# Variants of a nanobody designed against an HxlR family regulator

The starting design was a 117-residue nanobody (VHH) that sat with CDR2 and CDR3 against a largely helical surface of its target, a DNA-binding HxlR family transcriptional regulator from Actinomycetota. All structures and binding outcomes were computed rather than measured. Numbering is sequential along each chain and follows no antibody scheme.

Target sequence: MTHATGPGSYTGYCPQVQFAAELIGRRWTAAIIGVLTDLGHARFKDIRCRVPGLSDRLLADRLEELEGIGVVAQCPDAIGYSITEKGRELGPILCQLAAWSDRWSTELGDRPGRRAS

Starting design: QVQLQESGGGLVQAGGSLRLSCKASGIISSNMPMTWYRQAPGKERELVALITGDGSIYTVDSVKGRFTISRDNVQNTVYLEMNNLKPEDTAVYYCNARYLSQPESYWGQGTQVTVSS

Modelled complex:
């Protein structure tokens, strides 16, 4: 099955869900949005510190991408980043994904048994 | 490191109102996120409403227009205003603080809401 070629061409899936899932599912994207949702505003270094394994180069690339689609904005004084009105709508969605994952984590087998300590 | 305590539950007639409170104590970062859940006897715990750290709100369809979530950052308290209560709203209501920038979440012990006809 080829990628859907335009409006009115059905392939048996929802293109809107697929686009959003691929955006949020890009490496580190959900984590960056999550930090900004929790804090409202954060400096580059504060975001990096909150996401272990995120390099400066990759964080810069992700922030540029998120700015380009209007999910985050650099502050007027250039001392940090904020979640935009568009991006704020993703916060509750991510919270619901976390809730779903928490509810099913034992059955999904992704939680280490030793996490309880 | 966060302790949550619900209050404001009770017995109310159908059509009545209650306001639940979830007070946070311990080490609290700014703009505490909060999700209200409820669990009726013999049923799964279900999400009712949430507020993110940046103030974004989501309310499930079954209570939309009747329940309103709000936050008082001075009191470190999140409220659930419940209006036009119905017998099917009878449940233990729990608050949960889930930050998107860390793996842990925190639960209160719950408050009983009983709606009689």
């Amino acid at each position: 099955m080829t990628h859907a070629t335009g409006p009115g061409s059905y392939t048996g899936y929802c293109p809107q869900v697929q686009f959003a899932a691929e955006l949020i599912g890009r490496r580190w994207t959900a984590a960056i949005i999550g930090v900004l949702t929790d804090l409202g505003h954060a400096r580059f270094k504060d975001i990096r510190c909150r996401v272990p394994g995120l390099s400066d180069r990759l964080l810069a690339d992700r922030l540029e991408e998120l700015e380009g689609i209007g999910v985050v904005a650099q502050c007027p004084d250039a001392i940090g980043y904020s979640i935009t009105e568009k991006g704020r709508e993703l916060g509750p969605i991510l919270c619901q994904l976390a809730a779903w994952s928490d509810r099913w984590s034992t059955e999904l087998g992704d939680r280490p048994g030793r996490r309880a300590s | 490191q966060v302790q949550l305590q619900e209050s404001g539950g009770g017995l109310v007639q159908a059509g009545g109102s209650l306001r639940l409170s979830c007070k946070a104590s311990g080490i609290i970062s700014s703009n505490m996120p909060m999700t209200w859940y409820r669990q009726a006897p013999g049923k799964e715990r279900e999400l009712v409403a949430l507020i993110t750290g940046d103030g974004s709100i989501y309310t499930v369809d079954s209570v939309k227009g009747r329940f309103t979530i709000s936050r008082d950052n001075v009191q470190n308290t999140v409220y659930l205003e419940m209006n036009n209560l119905k017998p099917e709203d009878t449940a233990v209501y729990y608050c949960n603080a889930r930050y998107l920038s860390q793996p842990e979440s925190y639960w209160g012990q719950g408050t009983q809401v009983t709606v009689s006809s």

In CDR3, binder Leu100 lay against target Gly34, Thr37, Leu94 and Cys95. Binder Leu100 and Ser101 hydrogen-bonded to target Asp38, and binder Arg98 formed a salt bridge with target Asp102. CDR2 covered target Thr37 and the helical face from Arg88 to Gln96, while framework Glu44 paired with target Arg103.

## 1. G53L, S56D, Y58T and Y99R

Were the binder to take on G53L, S56D, Y58T and Y99R, the predicted result would be a large loss of binding. Originally, binder Gly53 grazed target Thr37 and Asp38, Ser56 bonded to the backbone of target Arg88, and the tyrosines rested on target Gln96 and Asp38. The variant could not be placed reliably, and no single change could be blamed.

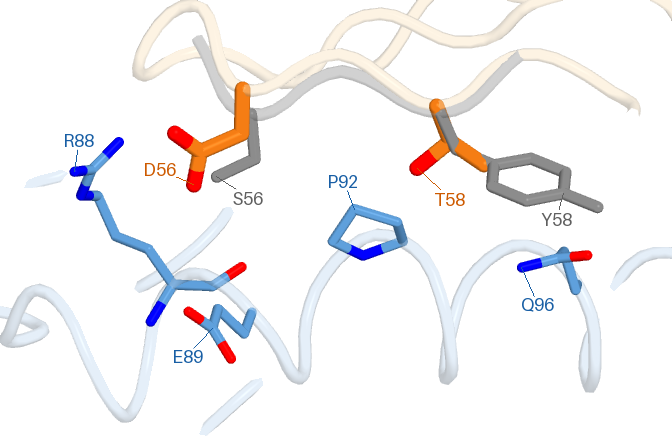
S56D and Y58T laid onto the earlier pose, with old side chains gray, new ones orange, and target Arg88, Glu89, Pro92 and Gln96 blue. Each close-up shows one of several predicted models, with close polar atoms joined by dashes; the text counts only contacts that most of the models share.

## 2. G53N

After G53N, the binder was predicted to bind far more loosely than the starting design. No dependable pose emerged. Because the CDR2 glycine lay close to target Thr37 and Asp38, there may have been too little room for asparagine.

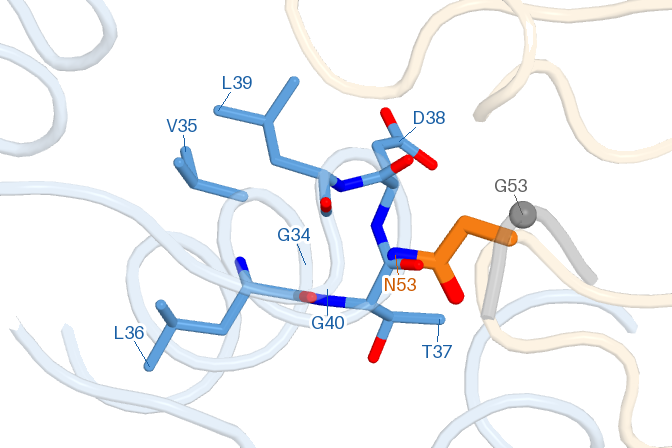
G53N laid onto the earlier pose, beside target residues Gly34 through Gly40.

## 3. I57T

With I57T in place, predicted binding fell. Binder Ile57 in CDR2 had only brushed target Pro92, and the variant's placement was uncertain. So marginal a contact did not explain the loss.

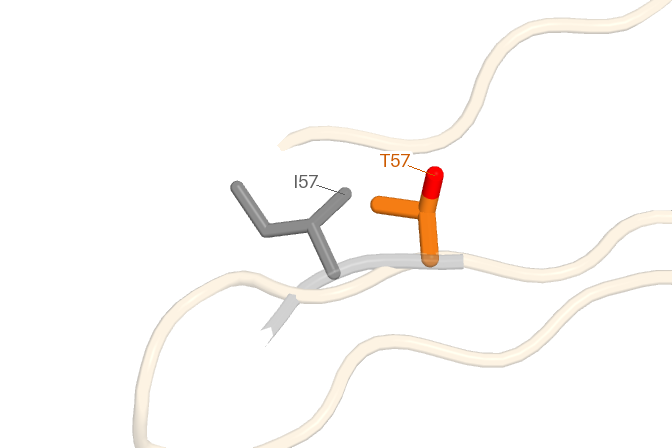
I57T, with no target residue near enough to be drawn.

## 4. L50I, D54L and Y99F

Predicted affinity for L50I, D54L and Y99F was improved, and this variant became the running best. Binder Ile50 met target Cys95 and Gln96, where leucine had met Pro92 and Cys95. Binder Leu54 gave up aspartate's backbone hydrogen bond to target Thr37 but still lay against Thr37 and Arg88, and also reached target Gly40. Binder Phe99 rested on target Asp38 as tyrosine had. A nonpolar residue at 54 may have suited burial better than a carboxylate, although that change was not isolated.

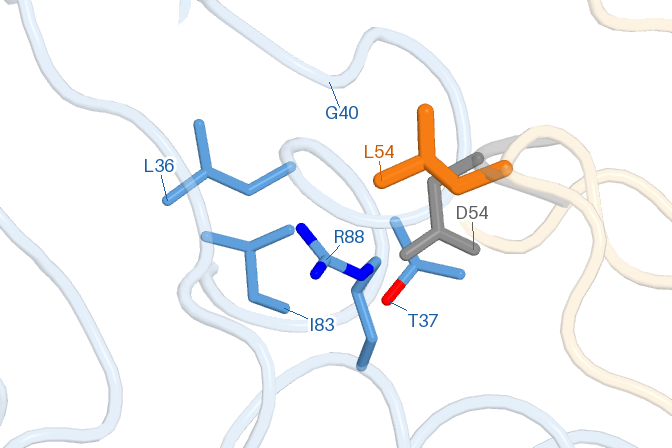
D54L among target Leu36, Thr37, Gly40, Ile83 and Arg88.

## 5. Y58F

Were the running best to take on Y58F, essentially no change in binding would be expected. Both rings leaned on target Gln96, suggesting that the hydroxyl of this CDR2 tyrosine added little here. Tyrosine was retained.

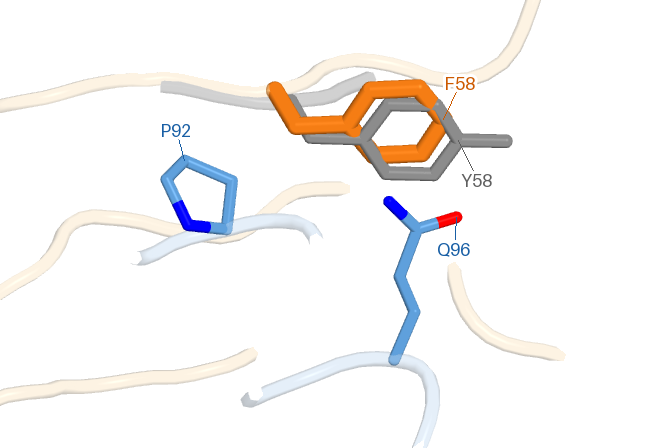
Y58F beside target Pro92 and Gln96.

## 6. S56D

After S56D, the binder was predicted to bind more tightly, and the change was carried forward. Binder Ser56 had hydrogen-bonded to the backbone of target Arg88. Aspartate instead lay against that arginine and formed a salt bridge with it, while staying in contact with target Pro92. Charge pairing probably accounted for the gain, which had not been apparent when variant 1 combined S56D with other changes.

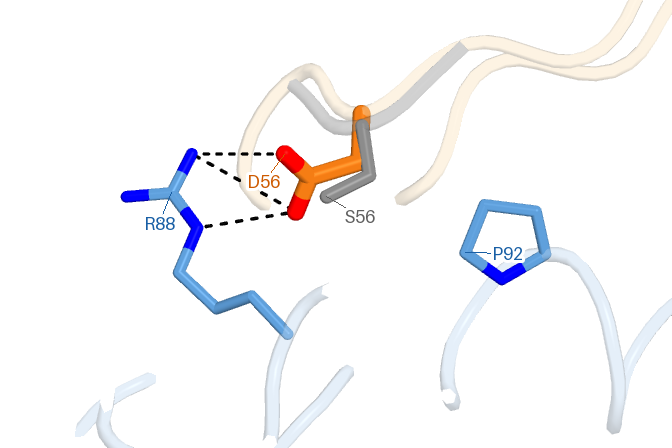
S56D beside target Arg88 and Pro92.

## 7. S30K

With S30K in place, modelled binding stayed about level, and the change was not kept. Neither serine nor lysine at this CDR1 position made a persistent contact with the target, so the added charge had no evident partner.

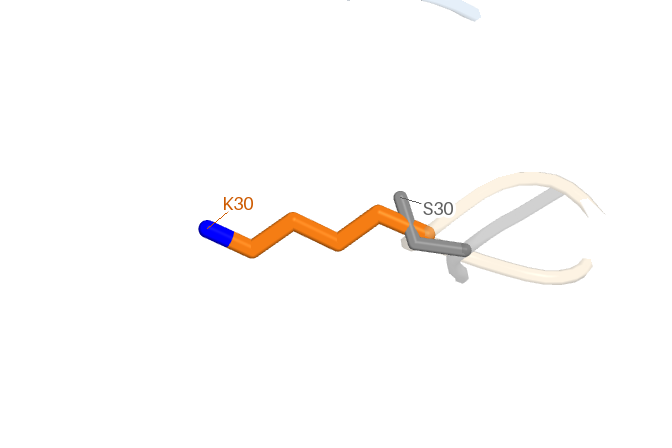
S30K, with no target residue within drawing distance.

## 8. S101V

Computed affinity for S101V was compromised. In the running best, Ser101 of CDR3 touched target Val35 and hydrogen-bonded to target Asp38 and Arg50. Valine settled against target Ala31, Gly34 and Val35 without those bonds, and a hydrogen bond that binder Tyr58 had by then formed with target Gln96 also disappeared. Nonpolar contact apparently did not compensate for the polar network, and serine stayed.

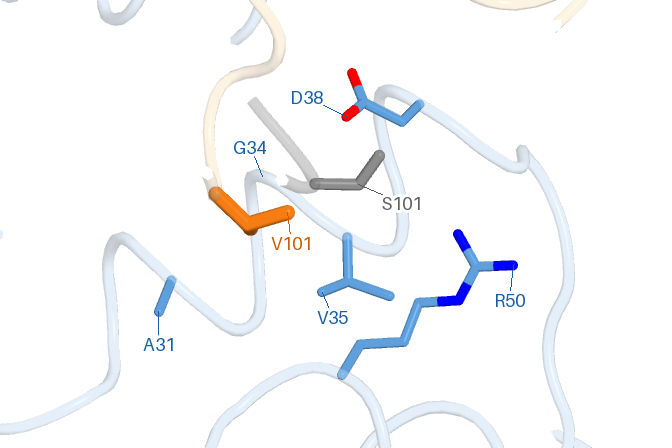
S101V with target Ala31, Gly34, Val35, Asp38 and Arg50.

## 9. I50R, F99I and L100V

Were I50R, F99I and L100V introduced together, a large loss of binding would be predicted. The variant had no trustworthy pose. Binder Ile50 had contacted target Cys95 and Gln96, Phe99 had only skimmed target Asp38, and Leu100 had spanned target Gly34, Thr37, Leu94 and Cys95. Burying a charge at 50 or shortening the side chain at 100 could each have disturbed this uncharged patch.

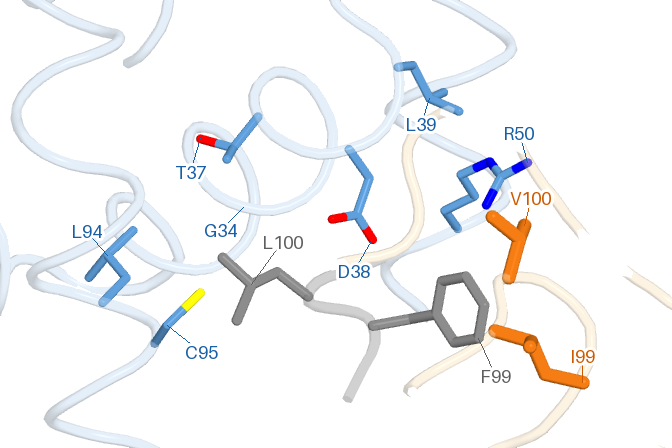
L100V and F99I laid onto the earlier pose, near target Gly34, Thr37, Asp38, Leu94 and Cys95.

## 10. D56V, R98G and F99I

After D56V, R98G and F99I, the binder was expected to bind much more loosely. The changes removed the charges that paired with target Arg88 and Asp102, along with a ring that scarcely reached target Asp38. Loss of the salt bridges was a plausible cause, as was a more flexible CDR3, but no reliable complex was available to support either.

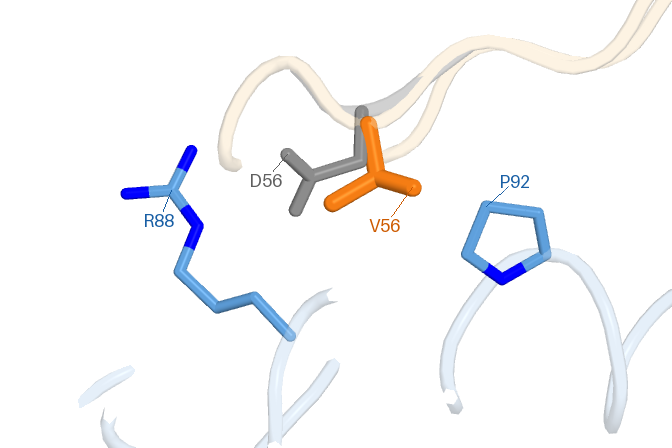
D56V laid onto the earlier pose, beside target Arg88 and Pro92.

## 11. D56Y, F99Y and L100Y

With D56Y, F99Y and L100Y in place, predicted binding fell sharply, and the pose was uncertain. Tyrosine at 99 had been accommodated in the starting design, so suspicion fell on the other changes. Binder Tyr56 lacked the charge to pair with target Arg88, and binder Tyr100 may have been too large for leucine's place beside target Leu94 and Cys95.

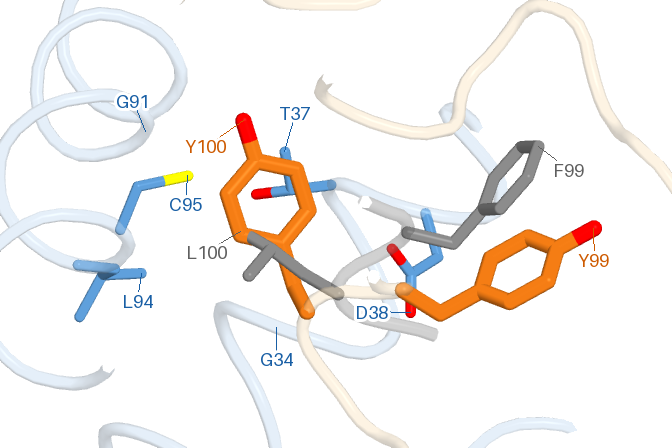
L100Y and F99Y with target Gly34, Thr37, Asp38, Gly91, Leu94 and Cys95.

## 12. I57T

Predicted affinity for I57T was essentially unaltered this time, and the running best stood. Isoleucine and threonine both made only glancing contact with target Pro92. The contrast with variant 3 suggested that the effect depended on the surrounding binder sequence.

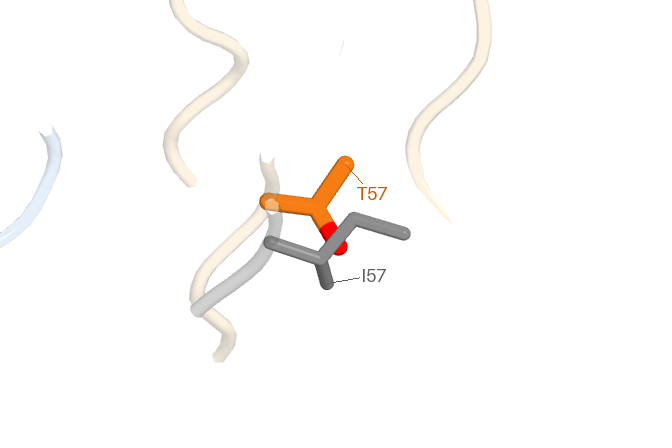
I57T, with no target residue close enough to appear.

## 13. Y58R

Were the binder to take on Y58R, the modelled result would be a loss of binding. Arginine lay against target Gln96 and hydrogen-bonded to it, just as tyrosine had, so the local contacts did not explain the decline. Elsewhere, binder Ser101 lost its hydrogen bond to target Arg50.

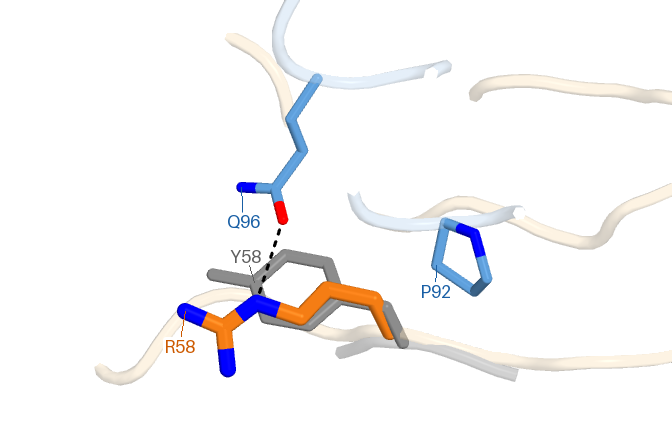
Y58R beside target Pro92 and Gln96.

## 14. P33S, G53S, I57T and F99Q

After P33S, G53S, I57T and F99Q, the binder was predicted to bind more tightly, and all four changes entered the running best. Where glycine had made only faint contact, binder Ser53 hydrogen-bonded to the backbone of target Thr37 and Asp38. Binder Gln99 met target Asp38 more fully than phenylalanine had. In CDR1, residue 33 exchanged a light touch on target Asp38 for one on Cys95, while binder Thr57 remained peripheral.

The binder also lost the hydrogen bond from Tyr58 to target Gln96 and the packing of Ser101 against target Asp38. A small hydrogen-bond donor at 53 may have fitted where asparagine had not, but the gain could not be assigned to any one change.

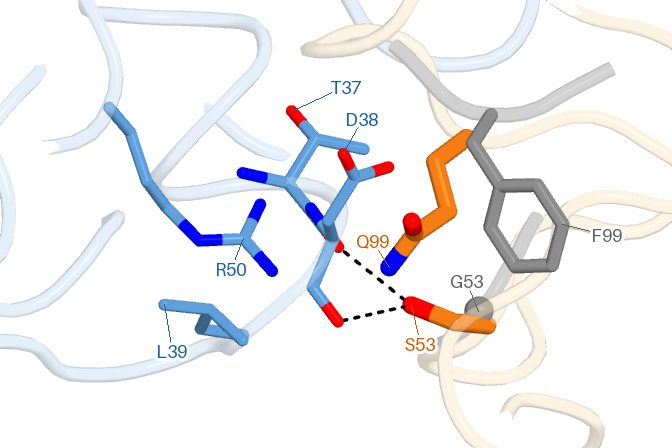
G53S and F99Q with target Thr37, Asp38, Leu39 and Arg50.

## 15. D56G, Y58L and L100W

With D56G, Y58L and L100W in place, computed binding dropped steeply, and no credible pose was found. The binder gave up its salt bridge to target Arg88 and the ring that had rested on target Gln96. Tryptophan may also have overfilled the space beside target Leu94 and Cys95, though these effects could not be separated.

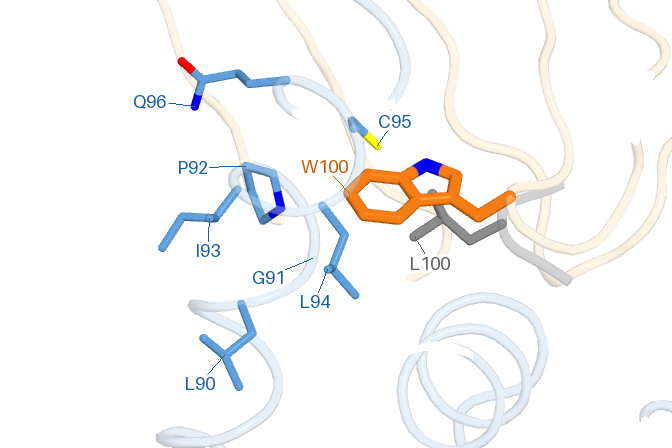
L100W laid onto the earlier pose, against target residues Leu90 through Gln96.

## 16. I50M, Y58W, R98K and S101R

Predicted affinity for I50M, Y58W, R98K and S101R was severely compromised, and the binder's position was unresolved. The CDR2 changes altered side chains that had fitted against target Cys95 and Gln96. Lysine kept the charge, but not the shape, of the arginine that met target Ala98 and Asp102. Arginine at 101 put a long cation where serine had bonded to target Arg50, possibly causing crowding and repulsion.

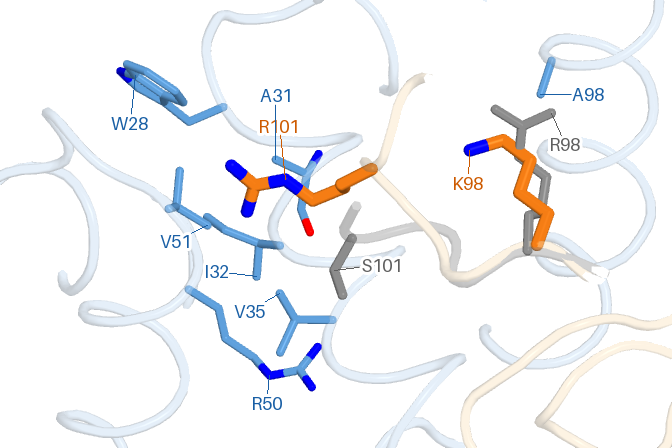
S101R and R98K laid onto the earlier pose, near target Trp28, Ala31, Val35, Arg50 and Ala98.

## 17. Y58R

Were the updated running best to take on Y58R, a loss of binding would again be expected. Arginine kept tyrosine's contact with target Gln96 and even added a hydrogen bond, so the contacts did not account for the result. Together with the tolerance of phenylalanine, this suggested that the position preferred a six-membered aromatic ring to a flexible cation.

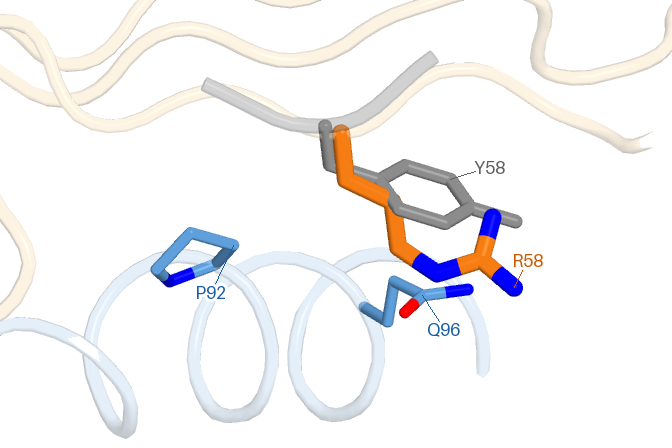
Y58R with target Pro92 and Gln96 alongside.

## 18. N31K, I50V, Y58L and S101R

After N31K, I50V, Y58L and S101R, the binder was predicted to bind far more weakly and could not be positioned with confidence. Binder Asn31 in CDR1 had rested on target Leu39, and the smaller residues at 50 and 58 may have covered target Cys95 and Gln96 less well. As in variant 16, arginine replaced the serine bonded to target Asp38 and Arg50, but S101R was never tested alone.

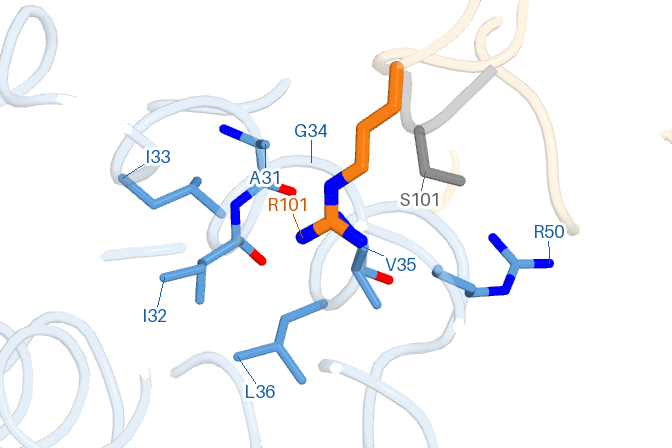
S101R laid onto the earlier pose, near target Ala31 through Leu36 and Arg50.

## 19. N31H, S53D, Y58D and S101A

With N31H, S53D, Y58D and S101A in place, predicted binding fell far below that of the running best. In the absence of a reliable pose, possible causes included repulsion between binder Asp53 and target Asp38, and loss of the hydrogen-bonding hydroxyls at 53 and 101. The side chains facing target Leu39 and Gln96 had also changed.

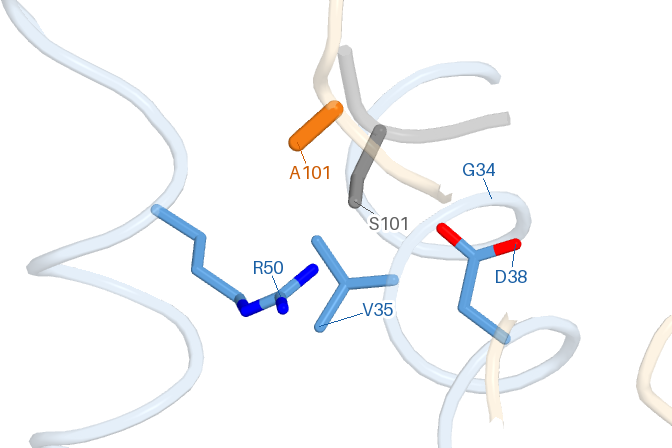
S101A laid onto the earlier pose, near target Gly34, Val35, Asp38 and Arg50.

## The final design and what the target favored

Variant 14 was the best overall, with a confidently modelled interface and far better predicted binding than the starting design. It carried P33S, L50I, G53S, D54L, S56D, I57T and Y99Q.

Final design: QVQLQESGGGLVQAGGSLRLSCKASGIISSNMSMTWYRQAPGKERELVAIITSLGDTYTVDSVKGRFTISRDNVQNTVYLEMNNLKPEDTAVYYCNARQLSQPESYWGQGTQVTVSS

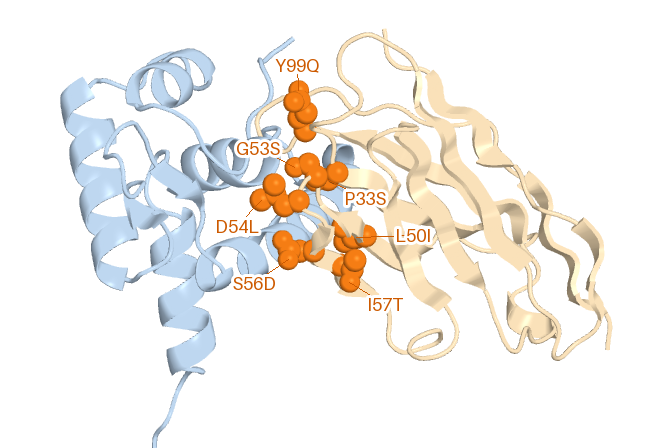
The whole final complex, with the target pale blue, the binder pale orange and side chains that differ from the start as orange spheres.

The predictions favored a closely fitted center, with binder Leu100 against target Gly34, Thr37, Leu94 and Cys95, flanked by the medium-sized aliphatic side chains of binder Ile50 and Leu54 and by the unchanged Thr52. Around it they favored complementary charges: binder Asp56, Arg98 and Glu44 opposite target Arg88, Asp102 and Arg103, respectively, although only Asp56 was supported by a single change. Serine suited binder positions 53 and 101, where it could hydrogen-bond around target Asp38, and tyrosine or phenylalanine suited position 58 against target Gln96.

The predictions disfavored asparagine at binder position 53, valine at 101 and arginine at 58. Less directly, they argued against combinations that resized Leu100, removed the salt bridges, or placed arginine at 50 or 101.